# Mutating a nanobody against ribonuclease VapC

The target was ribonuclease VapC from Actinomycetota: MIRYLVDSSLWIPILRGDADVKQRLSMLANAPASFVTCGPVQAELAAGRNERNSRAIDAIVRGLPSLALPSADSFIHAGELFAQARAARTPVRGIMDCLTALIAGAHRDVILIHRDKDFDSLGALHDFGAESWR

The starting nanobody, numbered sequentially like the target, was: DVQLVESGGGLVQPGGSLRLSCAASGDSVSNYLMGWYRQAPGKQRELVATIRRDGSTYYADSVKGRFTISRDNAKNTVYLQMNSLRPEDTAVYYCNAVKSDYYGTEEDYWGQGTLVTVSS

This is the structural model for those sequences.
């Protein structure tokens, strides 16, 4: 059974009323699959919290199972992956996406779904399940 | 663990083509992010192309449209088809396999390399 890790690049459009992304995500919910989150996604969503979206954000960040960082060394590994991306001339904009990729890579049954080109760049260098909705 | 052996390198004229092979043993290539890197004399090793477990590919800008990475799971082999070769493609080409484990640690395996020389 596939566990879908939904990146904030999909959650944020849904919270702003993107019906196409919402419908596509709903179609996955009818499959033998489940949805999960992780710390980096929870942090990014929480950073965008306001009075209007508070309940919807709480449903996501507190209502979904959260995958943990694989180890205490994961922060070092994220910095190394960030540097590898720069050295490979496919730089990414921040370390948070590197953490998300490492979390996804630790679980063979996890597919990160996203529409952020930084994950395409990281996918050239790190082994994790991913599906681009770009 | 996986062992990787490259082959297919050689001398070729500008505008020519070569096909590199990376034969894997000890594990299936389908379990890895497979890739090709190259290192020219006096330069840092650089990424050329990768192919993910799901079959999707990535290419460095310098090779897009000229090089094609592919994978044959039945032969446990990864290929790099190199067309429209230029003198600046001269390098030792390395096959690479990357696998993430449960602890988030990357297992990173390299072949010994195969030399490609593009010269008149």

All structures and binding changes here were computed, not measured.

## Step 1: S100H

S100H in CDR3 made the nanobody far less likely to bind, by the model. Ser100 had nestled against the target's Gly105 and Asp127, hydrogen bonding to both. The variant had no reliable pose, perhaps because an imidazole ring was too large for a spot so near the target's backbone.

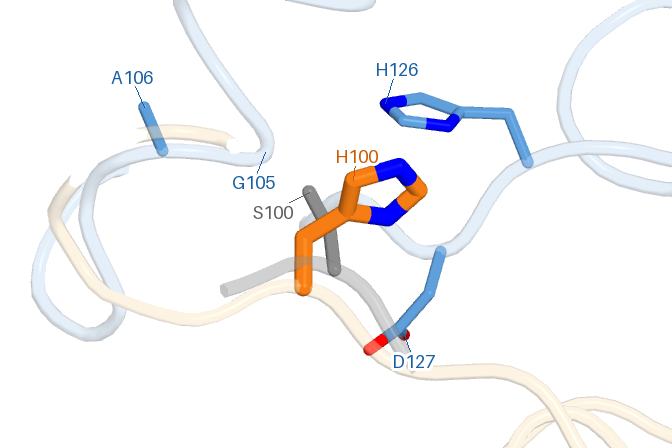
S100H beside target Gly105, His126 and Asp127, with the old side chain gray, the new one orange and target residues blue. Here and below, any dashes link polar atoms that lie close in one sampled model; the text goes by what most predictions agree on, which may be fewer bonds.

## Step 2: N31L, R52G, Y58I, Y102R

With N31L, R52G, Y58I and Y102R, predicted affinity was much lower. In CDR2, Arg52 had contacted target Gly123 and Phe128, and Tyr58 had rested on target Ala124, while Asn31 and Tyr102 only grazed the surface. Removing the Arg52 side chain was a plausible cost, but no dependable structure emerged to separate the effects.

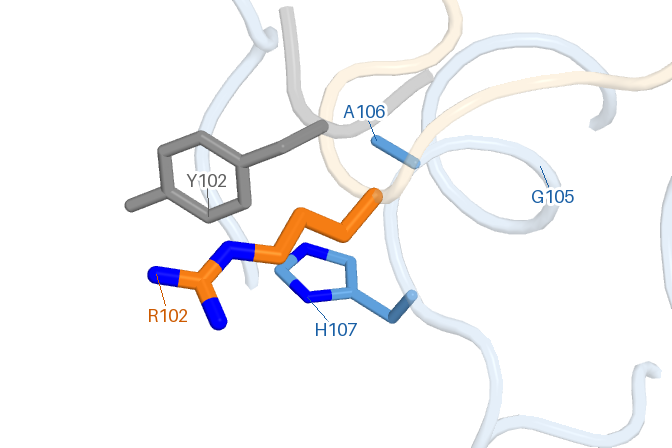
Y102R, overlaid on the earlier pose, near target Gly105, Ala106 and His107.

## Step 3: T50A, Y58Q, S100N, G104P

T50A, Y58Q, S100N and G104P were predicted to destabilize the complex severely, leaving its geometry uncertain. Alanine removed the hydroxyl through which CDR2's Thr50 had bonded to the backbone of target Ala124, and proline may have constrained CDR3. The contacts of Tyr58 and Ser100 were also at stake.

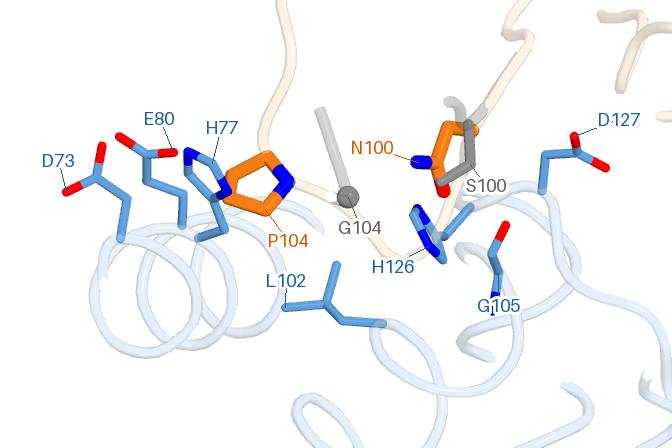
S100N and G104P, overlaid on the earlier pose, near target His77, Leu102, Gly105 and Asp127.

## Step 4: R52Q

R52Q raised predicted affinity and became the working design. Arg52 had lain against target Gly123 and hydrogen bonded to the backbone of Phe128. Gln52 instead bonded to the backbones of Gly123 and His126, suggesting that a shorter, neutral amide suited the main chain where this helix gave way to a loop. Elsewhere, Tyr58 gained contact with target Thr90, and Ser100 traded its bond to the target's Gly105 backbone for one to that of Asp127.

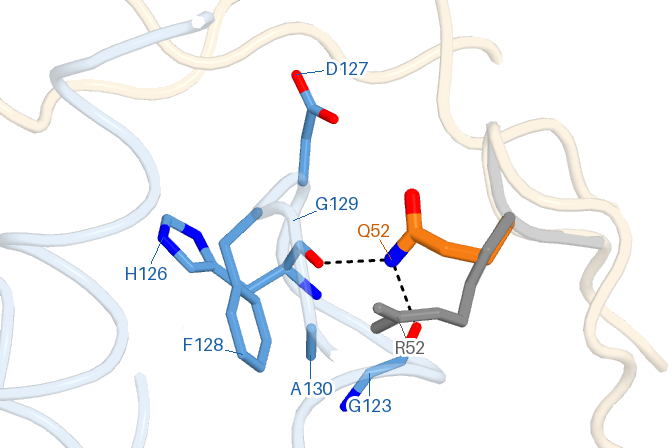
R52Q beside target Gly123, His126 and Phe128.

## Step 5: L33N, Y58F, S100K, Y102S

Combining L33N, Y58F, S100K and Y102S lowered predicted affinity sharply, and the nanobody could not be placed with confidence. CDR1's Leu33 had covered target Leu125 and His126, a job for which polar asparagine seemed poorly suited. Lysine also put a long chain where histidine had already fared badly.

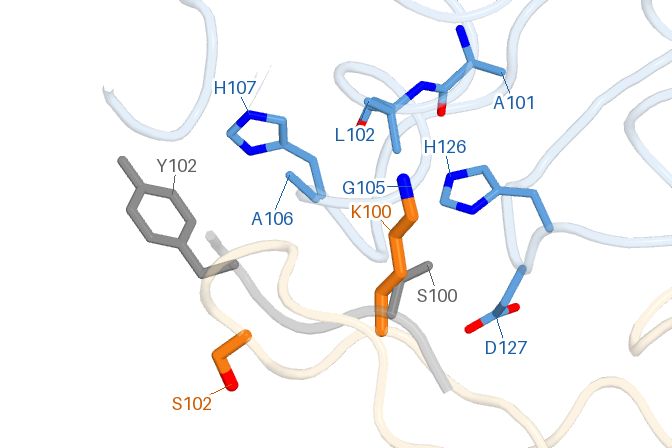
S100K and Y102S, overlaid on the earlier pose, near target Gly105, Ala106, His107 and Asp127.

## Step 6: R53Y, D54V, Y102I, E106H

By the model, R53Y, D54V, Y102I and E106H made binding far less likely. CDR2's Arg53 had formed a salt bridge with target Asp127, and CDR3's Glu106 a hydrogen bond with target His126, whereas Asp54 and Tyr102 were peripheral. Tyrosine could not replace that charge pair, though without a trustworthy pose the cause stayed open.

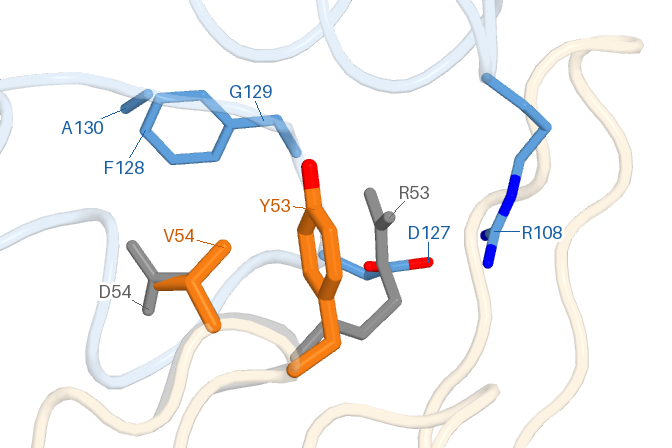
R53Y and D54V, overlaid on the earlier pose, near target Arg108, Asp127 and Ala130.

## Step 7: S100T

S100T was predicted to destabilize the complex greatly, with no clear binding mode remaining. Ser100 had touched target Gly105 and bonded to Asp127 through both side chain and backbone. Threonine kept the hydroxyl, so its extra methyl group probably crowded the site or altered the loop's shape.

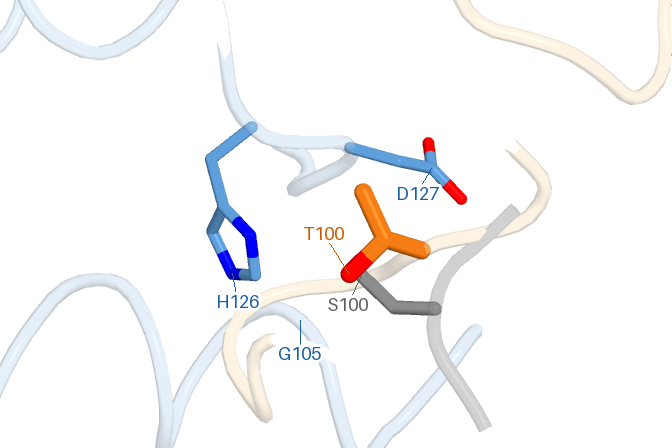
S100T, overlaid on the earlier pose, near target Gly105, His126 and Asp127.

## Step 8: E106Q

E106Q was predicted to stabilize the complex and joined R52Q in the working design. Gln106 kept the hydrogen bond to target His126, although it no longer packed against that residue. No added contact explained the gain, but removing a negative charge near target Asp127 may have helped.

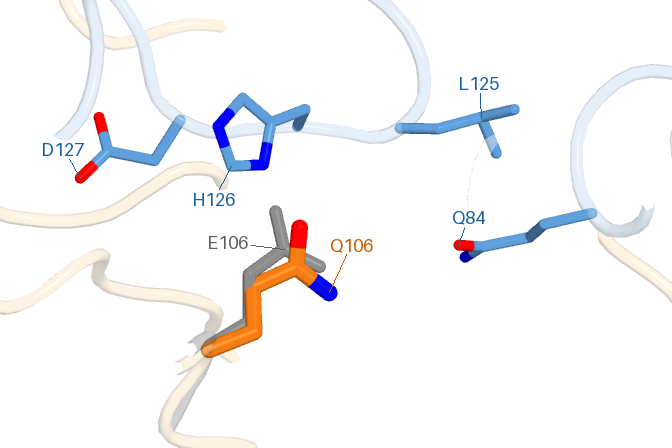
E106Q beside target Gln84, His126 and Asp127.

## Step 9: N31S, Y58M, V98P, Q106I

Predicted affinity fell steeply with N31S, Y58M, V98P and Q106I, and the pose became unreliable. Isoleucine could not reproduce Gln106's hydrogen bond to target His126, nor methionine the one Tyr58 now made to the backbone of target Ala88. Proline may also have distorted the base of CDR3.

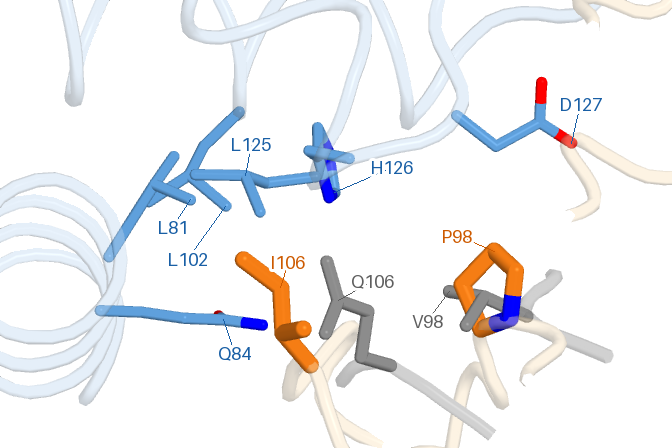
Q106I and V98P near target Leu125, His126 and Asp127.

## Step 10: T105A

T105A left predicted affinity about the same and was not kept. Neither residue at this CDR3 position held a steady contact with the target. Ser100 picked up contacts with target His126 and Asp127, without evident benefit.

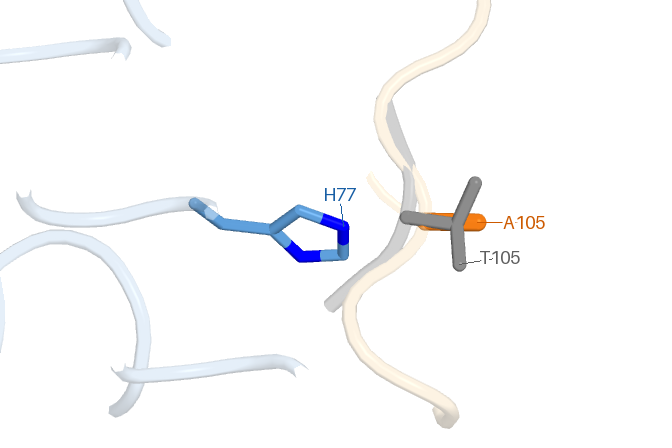
T105A near target His77.

## Step 11: D101Y

D101Y in CDR3 made the nanobody less likely to bind, by the model. Asp101 had brushed target Gly105 and Ala106, and Tyr101 merely skimmed Ala106, so the large ring found little to cover. These contacts did not explain the loss.

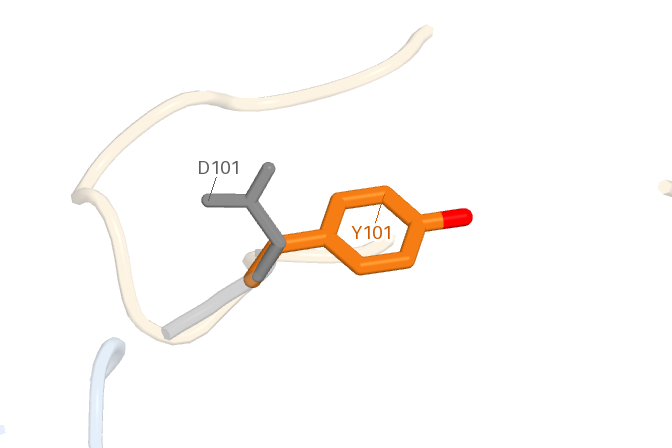
D101Y, with no target residue close enough to draw.

## Step 12: R53Y

R53Y alone gave much lower predicted affinity and no convincing pose. Arg53 had paired with target Asp127 while lying against the like-charged Arg108. Tyrosine would have relieved that repulsion, so the result suggested that the salt bridge mattered more, or that the ring fitted poorly.

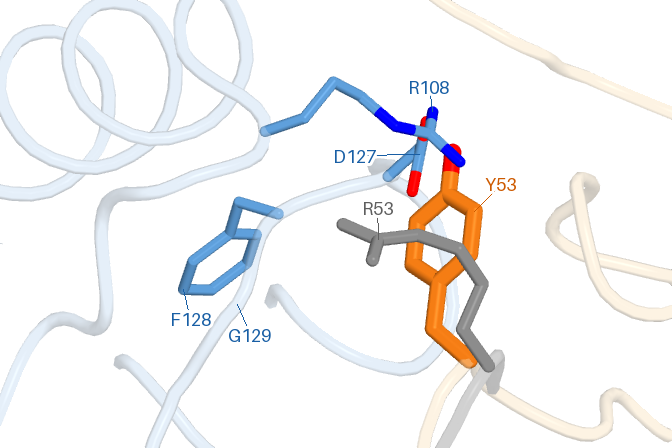
R53Y, overlaid on the earlier pose, near target Arg108 and Asp127.

## Step 13: N31Q, S100G, D101Y, Y102K

Together, N31Q, S100G, D101Y and Y102K were predicted to destabilize the complex heavily, and its arrangement was left unresolved. Glycine removed the Ser100 hydroxyl and may have loosened CDR3, while lysine replaced a ring that had leaned on target His107. D101Y had also been unfavorable by itself.

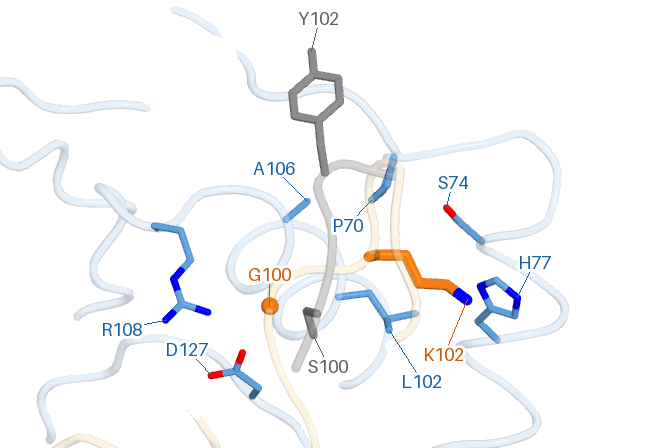
Y102K and S100G, overlaid on the earlier pose, near target Pro70, Ala106 and Asp127.

## Step 14: Q52R, Y58H, V98I, Y102R

Q52R, Y58H, V98I and Y102R made binding more likely, by the model, and all entered the working design. The restored Arg52 regained its contacts with target Gly123 and Phe128. His58 stayed on target Ala124 but gave up tyrosine's contacts with Ala88 and Thr90. Ile98, like valine, lightly touched target Leu125 and Asp127, and Arg102 grazed target Pro70 and Ala106 instead of resting on His107.

Arg53 also lost its packing against target Asp127, while Ser100 gained some. The contacts offered no clear reason for the improvement, and no single mutation could be credited, least of all the reversal of the favorable R52Q.

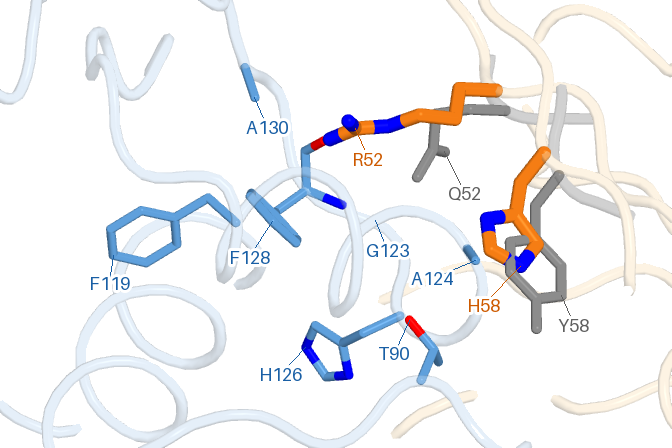
Q52R and Y58H near target Thr90, Gly123, Ala124 and Phe128.

## Step 15: L33Y, R52T, R102G, Y103L

L33Y, R52T, R102G and Y103L cut predicted affinity drastically, leaving no credible placement. Leu33 had fitted against target Leu125, His126 and Asp127, where tyrosine may have been too bulky. Threonine was probably too short to reach the target backbone as Arg52 or Gln52 had. Arg102 and Tyr103 had made only glancing contacts.

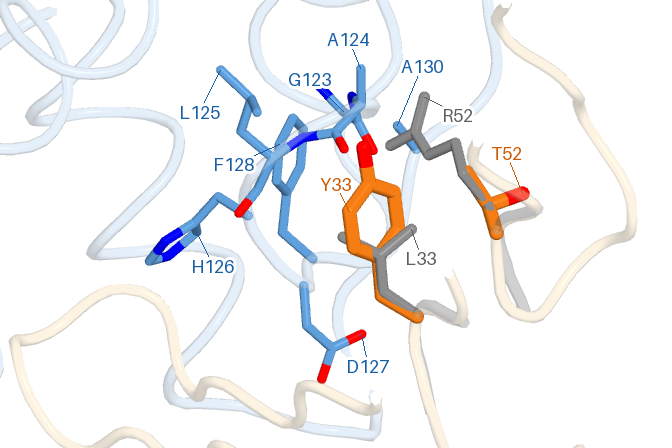
L33Y and R52T, overlaid on the earlier pose, near target Gly123, Leu125, His126 and Phe128.

## Step 16: N31R, T50V, R53L, D54A

The model found binding far less likely with N31R, T50V, R53L and D54A, and could not settle on a pose. Valine lacked Thr50's hydroxyl for target Ala124, and leucine lacked Arg53's charge for target Asp127. CDR1's Asn31 had bonded through its backbone to target Arg108, so arginine there may have added repulsion.

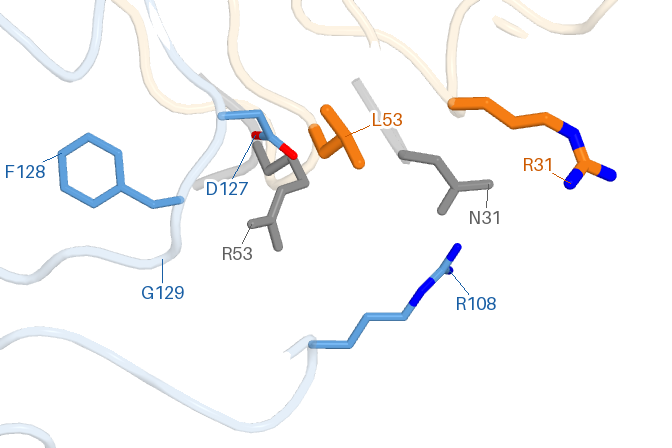
R53L and N31R near target Arg108 and Asp127.

## Step 17: S100T

S100T, now in the updated working design, again gave much lower predicted affinity. This time a pose was available: Thr100 kept the hydrogen bonds with target Asp127 and the contact with Gly105, but packed against His126 instead of Asp127. With the bonds intact, the shape of the branched side chain seemed the likelier problem.

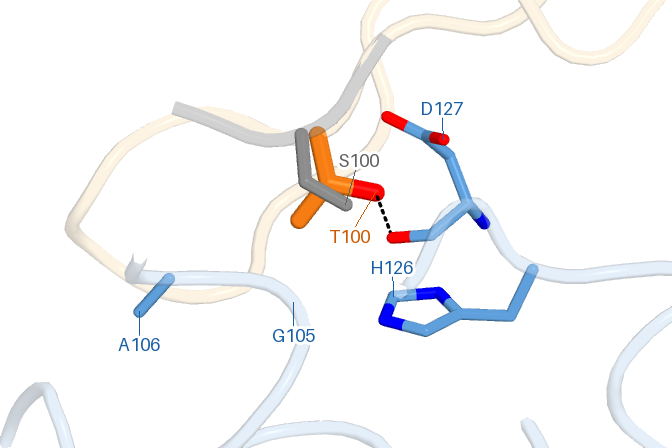
S100T beside target Gly105, His126 and Asp127.

## The final design: Y58H, V98I, Y102R, E106Q

The best design came from step 14. Its predicted affinity was far higher than the starting nanobody's, and its interface was modelled with confidence.

Its sequence was: DVQLVESGGGLVQPGGSLRLSCAASGDSVSNYLMGWYRQAPGKQRELVATIRRDGSTHYADSVKGRFTISRDNAKNTVYLQMNSLRPEDTAVYYCNAIKSDRYGTQEDYWGQGTLVTVSS

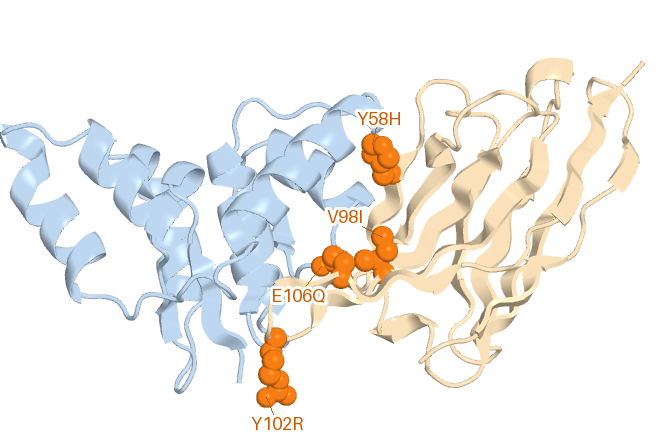
The final complex, with the target pale blue, the nanobody pale orange and side chains that differ from the start as orange spheres.

## What this target wanted from a binder

The predictions favored a nanobody that gripped the target from Gly123 to Phe128, largely through hydrogen bonds to its backbone. The clearest preferences were a small, unbranched serine at nanobody position 100, against target Gly105 and Asp127, and arginine at 53 to pair with Asp127. At 106, neutral glutamine was preferred to glutamate beside target His126.

Position 52 accepted glutamine or arginine, both able to bond to the target's backbone. Hydrophobic Leu33 on target Leu125, together with Thr50's hydroxyl and a tyrosine or histidine at 58 beside target Ala124, also carried the interface, although these positions were only changed in groups.

The predictions argued against enlarging Ser100 even by a methyl group, removing Arg53's charge or putting tyrosine at 101. Every combination that altered Ser100 or Arg53 fared badly, whereas the peripheral positions 98, 102 and 105 tolerated some change.